# Mutating a nanobody against a TusA family sulfurtransferase

The target was a bacterial sulfurtransferase of the TusA family.

Target sequence: MNADKTLDCVGLYCPMPIVKTAAKIKEMKPGEVLEVVADDKGIKLDMPAWCKSTGNECLGIEESGGEYKVYVKKK

Starting nanobody, numbered sequentially along the chain: EVQLVESGGGLVQPGGSLTLSCAASGFTIDNDVLAWYRQAPGKKRELVAFILSDGDTFYMDSVKGRFTISRDNAKNSVYLQMNSLRAEDTAVYYCAADDEETGPQSWGQGTLVTVSS

A model of the two together, with the target as the first chain:
């Protein structure tokens, strides 16, 4: 999936991928897509929940080889 | 030695309130992200809330409007005010600290909250 920005969170445990996403989203424009790369499986539950709570859109999660790519669209 | 020590857990009726505290020692929390997690018996640990070094906060939907996270850098502590408690809030609650730039993570031992009628 295409993204405007990428954030590398491999090696970080929850909540750090969510924290870094929140900080990065503040500097993005509405409609831009952030790719968040992580290897903590907790992101599969936490990121969709964070998006729902903040009004951002979780476009999808791609999984491969123990890594997760989560796509977040800024509202 | 770097330590986080949670306290304030206990038995409470549904609809009740508790305040959890987490005191840090061996480091200062000034530049850290602070978070509360919980783990119910037989469940995976889940994020509850976090607070950034600038004071900005976030809450998961399951607790939003009922729980409040705060930090007191002068006391090197983070707090979780829990209101309108429900049976599903029963869990061991853990605080965690992460440096926003370097990312080392510290965890406490947990404090048990039981919500039972």
């Amino acid at each position: 999936m295409n993204a405007d920005k990428t954030l590398d969170c491999v090696g970080l445990y929850c909540p750090m991928p969510i924290v870094k996403t929140a900080a990065k989203i503040k500097e993005m424009k509405p409609g831009e897509v952030l790719e968040v790369v992580a290897d903590d499986k907790g992101i599969k539950l936490d990121m969709p929940a964070w998006c729902k709570s903040t009004g951002n859109e979780c476009l999808g999660i791609e999984e491969s080889g123990g890594e997760y790519k989560v796509y977040v669209k800024k509202k | 030695e770097v330590q986080l020590v949670e306290s304030g857990g206990g038995l409470v009726q549904p609809g009740g309130s508790l305040t959890l505290s987490c005191a840090a020692s061996g480091f200062t929390i000034d530049n850290d992200v602070l978070a509360w997690y919980r783990q119910a018996p037989g469940k995976k640990r889940e994020l509850v809330a976090f607070i950034l070094s600038d004071g900005d906060t976030f809450y998961m939907d399951s607790v939003k409007g009922r729980f409040t996270i705060s930090r007191d850098n002068a006391k090197n502590s983070v707090y979780l005010q829990m209101n309108s408690l429900r049976a599903e809030d029963t869990a061991v609650y853990y605080c965690a600290a992460d440096d926003e730039e370097t990312g080392p993570q510290s965890w406490g031992q947990g404090t048990l909250v039981t919500v039972s009628s």

Every structure, gain, loss and tie described here was computed rather than measured.

Round 1. D56Q removed the charge from the binder's Asp56, a CDR2 residue that formed a salt bridge with the target's Lys26. Predicted binding held steady, and Asp56 stayed. The variant could not be placed reliably on the target, so the tie only tentatively suggested that the bridge was dispensable.

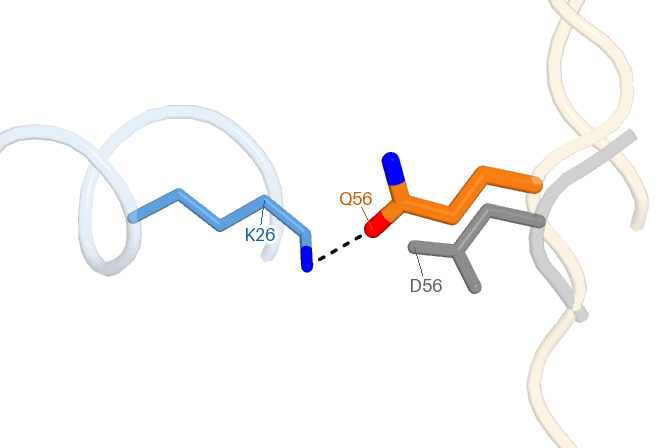
D56Q beside the target's Lys26, with the old side chain in gray, the new one in orange and the target in blue. Throughout, dashed lines are the polar contacts of just the one model drawn; the text follows the consensus of the predictions, so the two can differ.

Round 2. Y59F took the hydroxyl off Tyr59 in CDR2, which only grazed the target's Ser53. In the prediction this was a neutral change, and it was not kept. Phe59 made the same faint contact, suggesting that the hydroxyl contributed little.

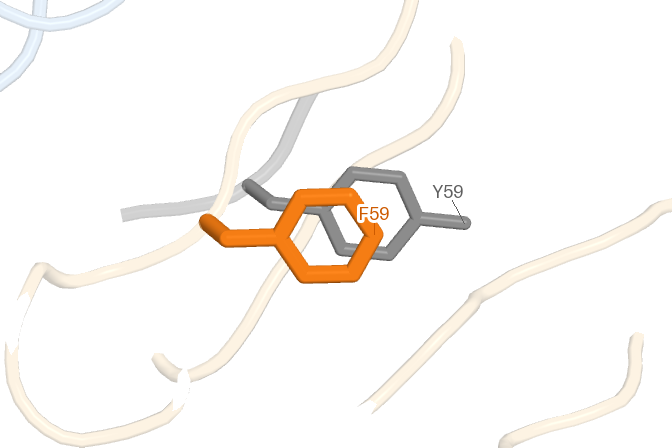
Y59F, with no target residue close enough to draw.

Round 3. Y59F returned alongside two CDR3 mutations, D98N and G103V. The binder's Tyr59 had brushed the target's Ser53, its Asp98 had rested against the target's Met16, and its Gly103 had no lasting contact. Against the parent sequence, the variant was predicted to bind better, and all three mutations were kept. Phe59 changed little, but Asn98 added a hydrogen bond to the target's Cys14 backbone, and Val103 met the target's Tyr13. Elsewhere, the binder's Tyr37 moved its hydrogen bond from the target's Cys14 to Asp46, while its Lys44 and Gln105 reached the target's Leu45 and Tyr13, respectively. A new hydrogen bond donor and more nonpolar surface may both have helped, though neither was tested alone.

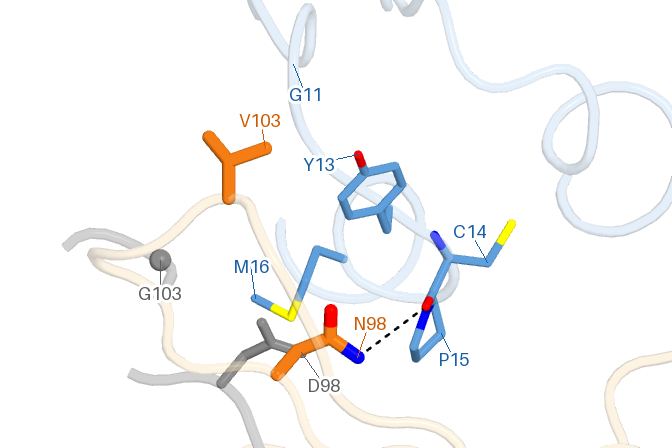
D98N and G103V with the target's Gly11, Tyr13, Cys14, Pro15 and Met16.

Round 4. F50Y added a hydroxyl to Phe50 in CDR2, which lay against the target's Pro15, Ile18 and Val19. The variant was predicted to outperform the parent sequence and replaced it. Tyr50 kept those contacts except Ile18, and a few others disappeared, including the binder's salt bridge to the target's Lys26. These losses did not explain the gain.

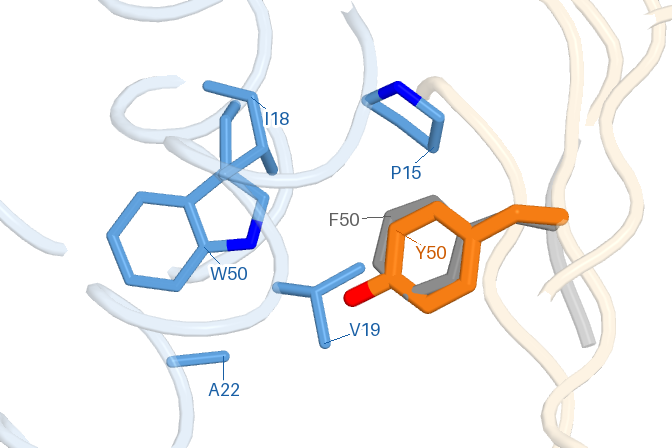
F50Y with the target's Pro15, Ile18, Val19, Ala22 and Trp50.

Round 5. G55L gave a side chain to CDR2's Gly55, which had no regular contact with the target. The computed verdict on binding was no change, so glycine remained. Leucine found no partner either, apparently sitting too far away to help.

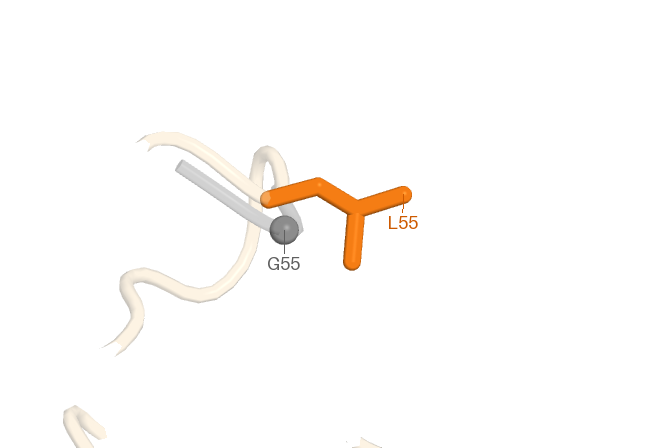
G55L, with no target residue within drawing range.

Round 6. Q105F replaced CDR3's Gln105, which leaned on the target's Tyr13 and hydrogen bonded to its Cys14 backbone. The modelled effect was neutral, and glutamine stayed. Phe105 touched both residues but could not form the bond, and the binder's Asn98 also lost its bond to that backbone. Aromatic packing may have offset the missing polar interactions.

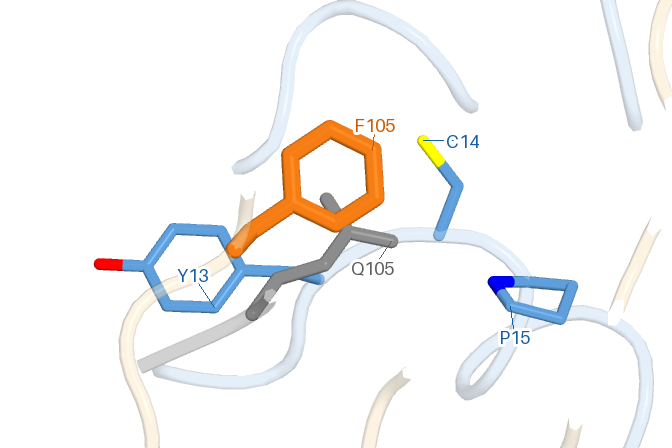
Q105F with the target's Tyr13, Cys14 and Pro15.

Round 7. D99A trimmed Asp99, a CDR3 residue without a consistent target contact. Its predicted binding was judged equivalent to that of the parent sequence, which was retained. Alanine also stayed clear of the target, and the acidic group seemed unnecessary here.

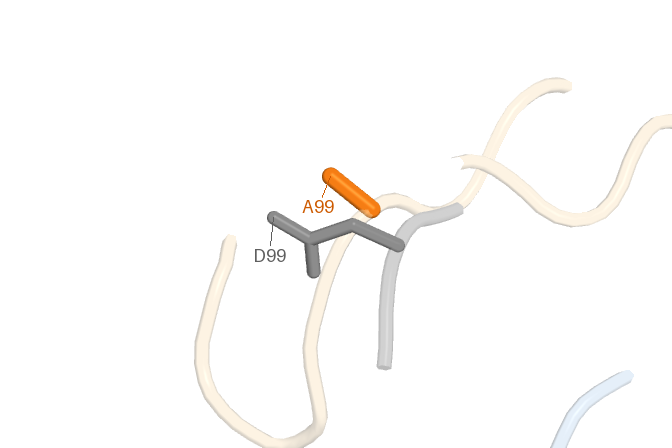
D99A, with no target residue near enough to show.

Round 8. A35F enlarged CDR1's Ala35, which sat against the target's Pro15. The parent sequence was expected to remain the better binder, so the mutation was dropped. Phe35 reached the target's Cys14 as well as Pro15, and other binder residues gained contacts with the target's Asp46 and Tyr13. Despite these additions, the ring probably crowded a space suited to a methyl group.

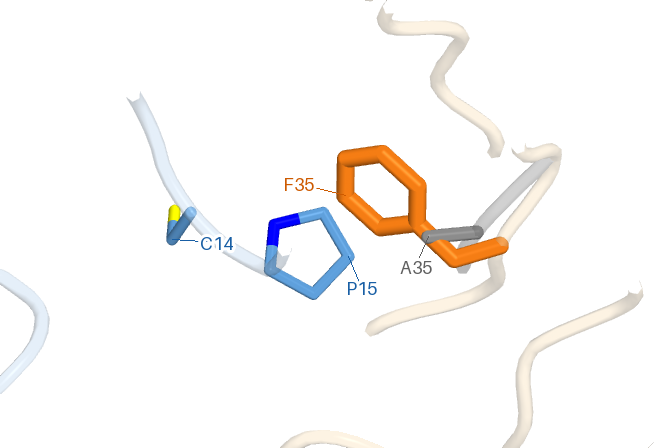
A35F with the target's Cys14 and Pro15.

Round 9. V33T swapped a methyl for a hydroxyl on CDR1's Val33, which touched the target's Met16. Modelled binding stayed level, and valine was retained. Threonine preserved the contact, likely because it has nearly the same size and branched shape.

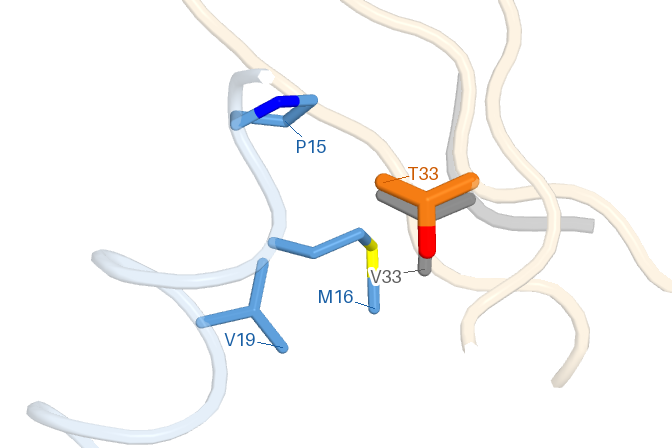
V33T with the target's Pro15, Met16 and Val19.

Round 10. F58R put arginine in place of CDR2's Phe58, which nestled against the target's Trp50, Ser53 and Thr54. The prediction was a large setback, and the mutation was discarded. No dependable structure emerged, but a flexible, charged side chain was plausibly a poor substitute for a ring beside tryptophan.

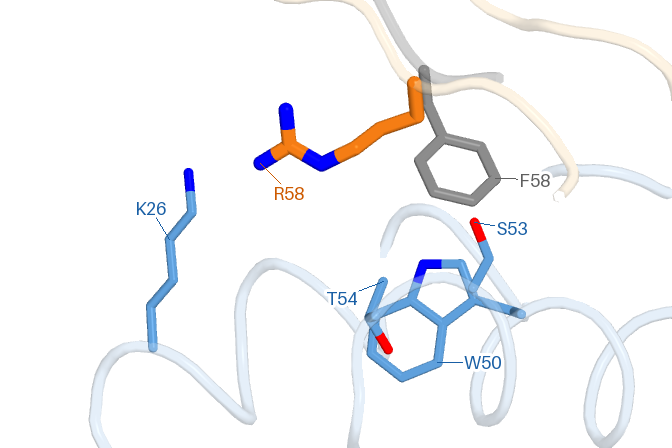
F58R with the target's Lys26, Trp50, Ser53 and Thr54.

Round 11. D99I revisited the binder's Asp99, still without a steady partner on the target. Compared with the parent sequence, it was predicted to bind worse and was not kept. Ile99 made no lasting contact, but its neighbors Asn98 and Glu101 gained bonds to the target's Tyr13 backbone, while the binder's Tyr37 left the target's Cys14. Since alanine had been tolerated, a bulky, branched residue shifting the loop was a likelier cause than the lost charge.

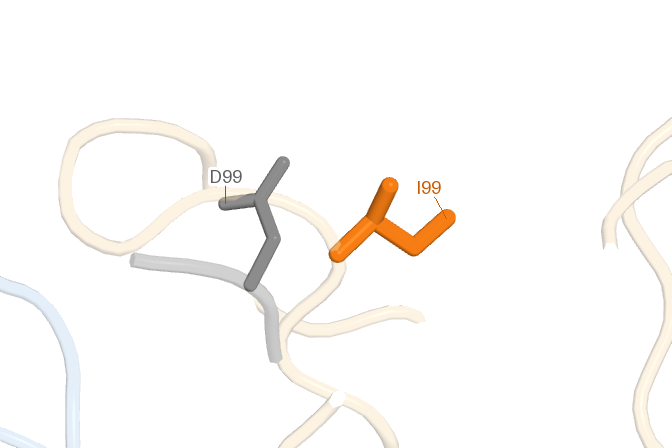
D99I, with the old binder laid onto the new pose and no target residue close enough to draw.

Round 12. F59Y restored the hydroxyl to the binder's Phe59, which skimmed the target's Ser53. The variant was predicted to match the parent sequence, so Phe59 stayed. The contact remained marginal, and this tie pointed to the CDR3 pair as the source of the gain in round 3.

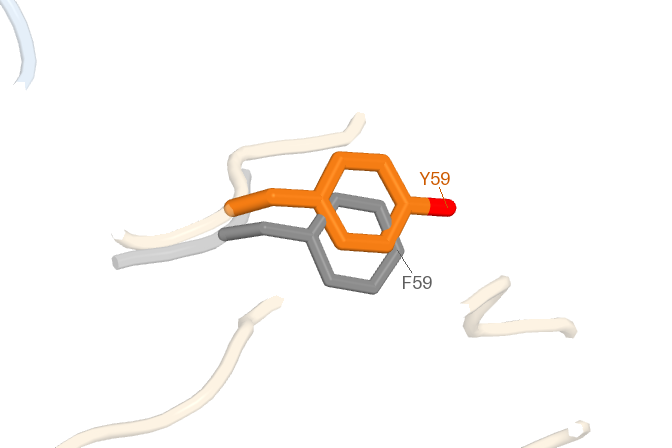
F59Y, with no target residue within drawing range.

Round 13. L52T shortened CDR2's Leu52, which pressed against the target's Val19. Predicted binding improved, and the mutation was carried forward. Thr52 hardly reached that valine, but the binder's Val33 regained contact with it. The salt bridge to the target's Lys26 also returned, and the binder's Phe59 replaced its Asp61 in making a backbone hydrogen bond to the target's Ser53. Although the binder's Met60 lost the target's Ala49 and Trp50, the smaller side chain may have let the surfaces settle together better.

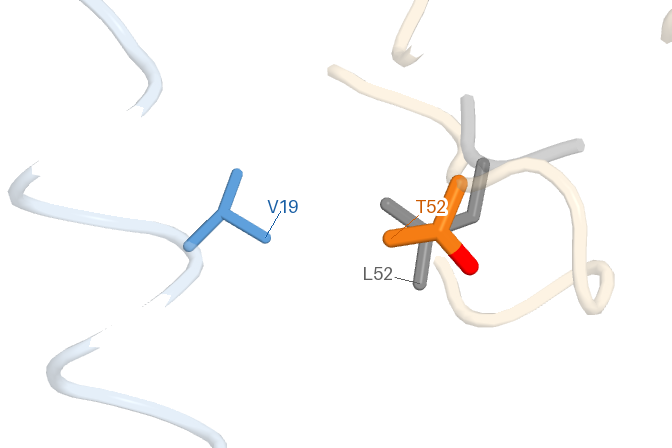
L52T with the target's Val19.

Round 14. F58I exchanged the binder's Phe58, still against the target's Trp50, Ser53 and Thr54, for a branched aliphatic residue. This was a predicted setback, and phenylalanine stayed. Ile58 only brushed the target's Trp50 and Thr54, and two hydrogen bonds to its Ser53 were lost while another returned. Together with F58R, this suggested that the site favored a broad ring over hydrophobicity alone.

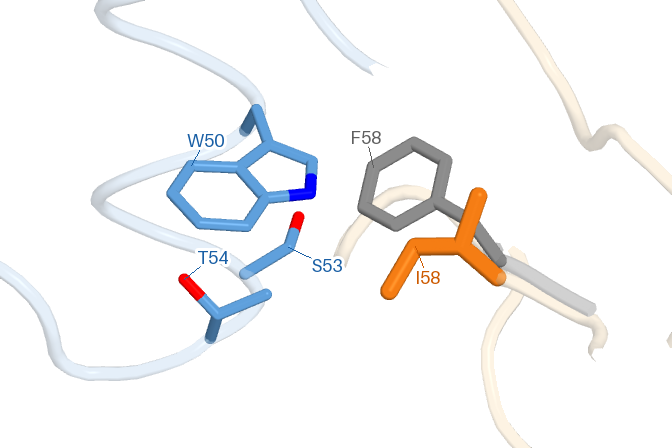
F58I with the target's Trp50, Ser53 and Thr54.

Round 15. V33F introduced a ring at the binder's Val33, which now touched the target's Met16 and Val19. Its computed binding was far worse than that of the parent sequence, and it was rejected. Phe33 kept both partners, so the contacts alone explained little. Given that threonine had been tolerated, excess bulk was the likely problem.

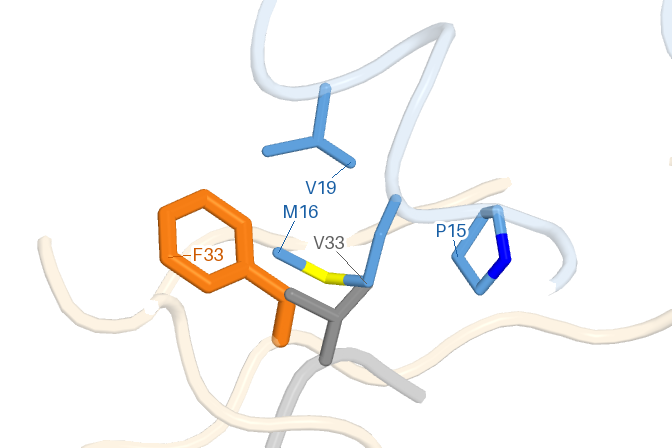
V33F with the target's Pro15, Met16 and Val19.

Round 16. Y50I removed the ring of the binder's Tyr50, which lay on the target's Pro15 and Val19. The parent sequence was predicted to be much the better binder and was retained. Ile50 kept both contacts and added the target's Ile18, but the binder's Phe58 and Lys64 lost contacts with the target's Ser53. The ring may have helped position the wider interface.

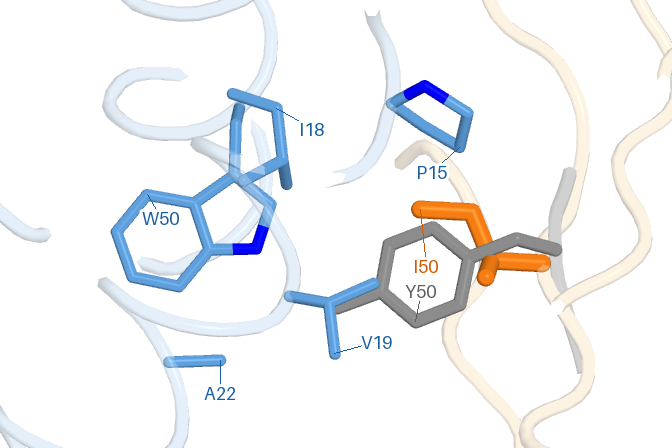
Y50I with the target's Pro15, Ile18, Val19, Ala22 and Trp50.

Round 17. P104E replaced CDR3's Pro104, which had no persistent target contact. Predicted binding improved greatly, and the variant became the parent sequence. Glu104 had no steady partner either, so the contacts offered no explanation. Releasing proline's backbone constraint or adding a favorable long-range charge effect were both untested possibilities.

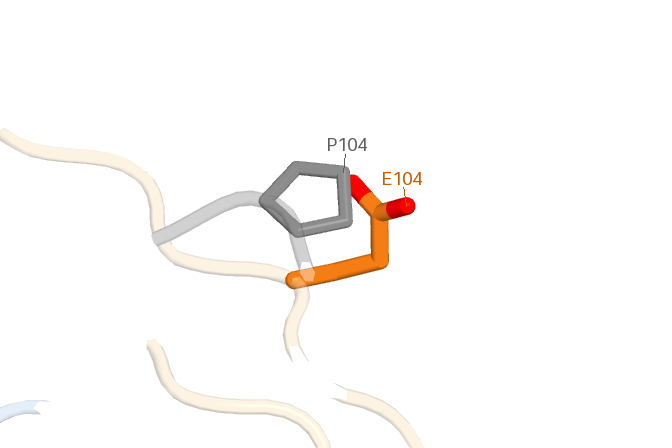
P104E, with no target residue near enough to show.

Round 18. Q105E turned the binder's Gln105, still engaging the target's Tyr13 and Cys14 backbone, into an acid. The modelled result was a step back, and glutamine stayed. Glu105 kept the tyrosine contact but lost the hydrogen bond, while the binder's Val103 reached the target's Leu12. Phenylalanine had lost that bond without penalty, so glutamate probably suffered from its charge or from offering no compensating packing.

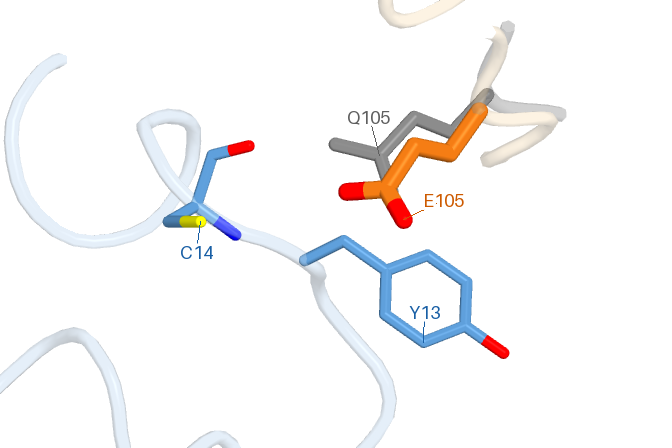
Q105E with the target's Tyr13 and Cys14.

Round 19. Y50R placed a positive charge at the binder's Tyr50, which by now rested on the target's Val19. Set against the parent sequence, it was predicted to bind far worse and was discarded. Its placement was too uncertain to read contacts from, but losing the ring and bringing charge to a nonpolar patch were both plausible costs.

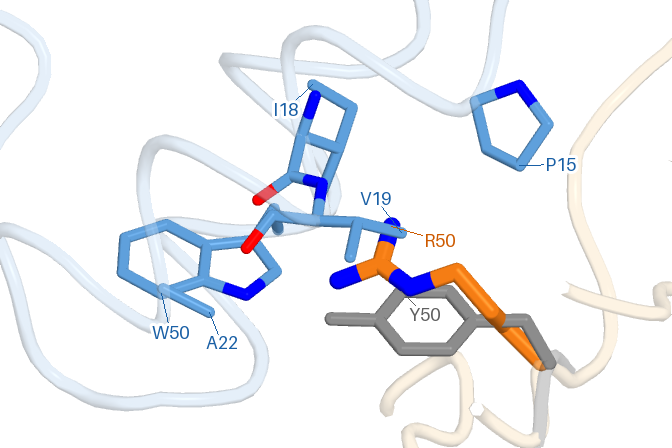
Y50R laid onto the earlier design's pose, with the target's Pro15, Ile18, Val19, Ala22 and Trp50.

The best design came from round 17 and carried F50Y, L52T, Y59F, D98N, G103V and P104E. It was predicted to bind far better than the starting nanobody, with a confidently modelled interface.

Final sequence: EVQLVESGGGLVQPGGSLTLSCAASGFTIDNDVLAWYRQAPGKKRELVAYITSDGDTFFMDSVKGRFTISRDNAKNSVYLQMNSLRAEDTAVYYCAANDEETVEQSWGQGTLVTVSS

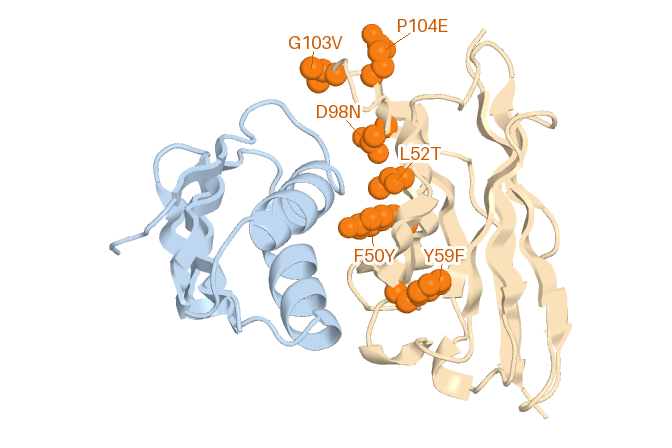
The final complex, with the target in pale blue, the binder in pale orange and the mutated side chains as orange spheres.

Overall, the predictions favored two aromatic anchors on the binder: Tyr50 against the target's Val19, and Phe58 against the target's Trp50, Ser53 and Thr54. They preferred compact residues at binder positions 33, 35 and 52, around the target's Pro15, Met16 and Val19. Along the target's stretch from Tyr13 to Met16, they favored the binder's Asn98 and Val103 as a pair, with glutamine or phenylalanine at 105. Glutamate was strongly preferred to proline at 104 despite making no steady contact. The binder's Tyr37, Asp56 and Lys64 supplied polar links to the target's Asp46, Lys26 and Ser53, respectively, though their importance was not established. The choices to avoid, according to the predictions, were isoleucine or arginine at either anchor, a bulky ring at 33 or 35, isoleucine at 99 and glutamate at 105.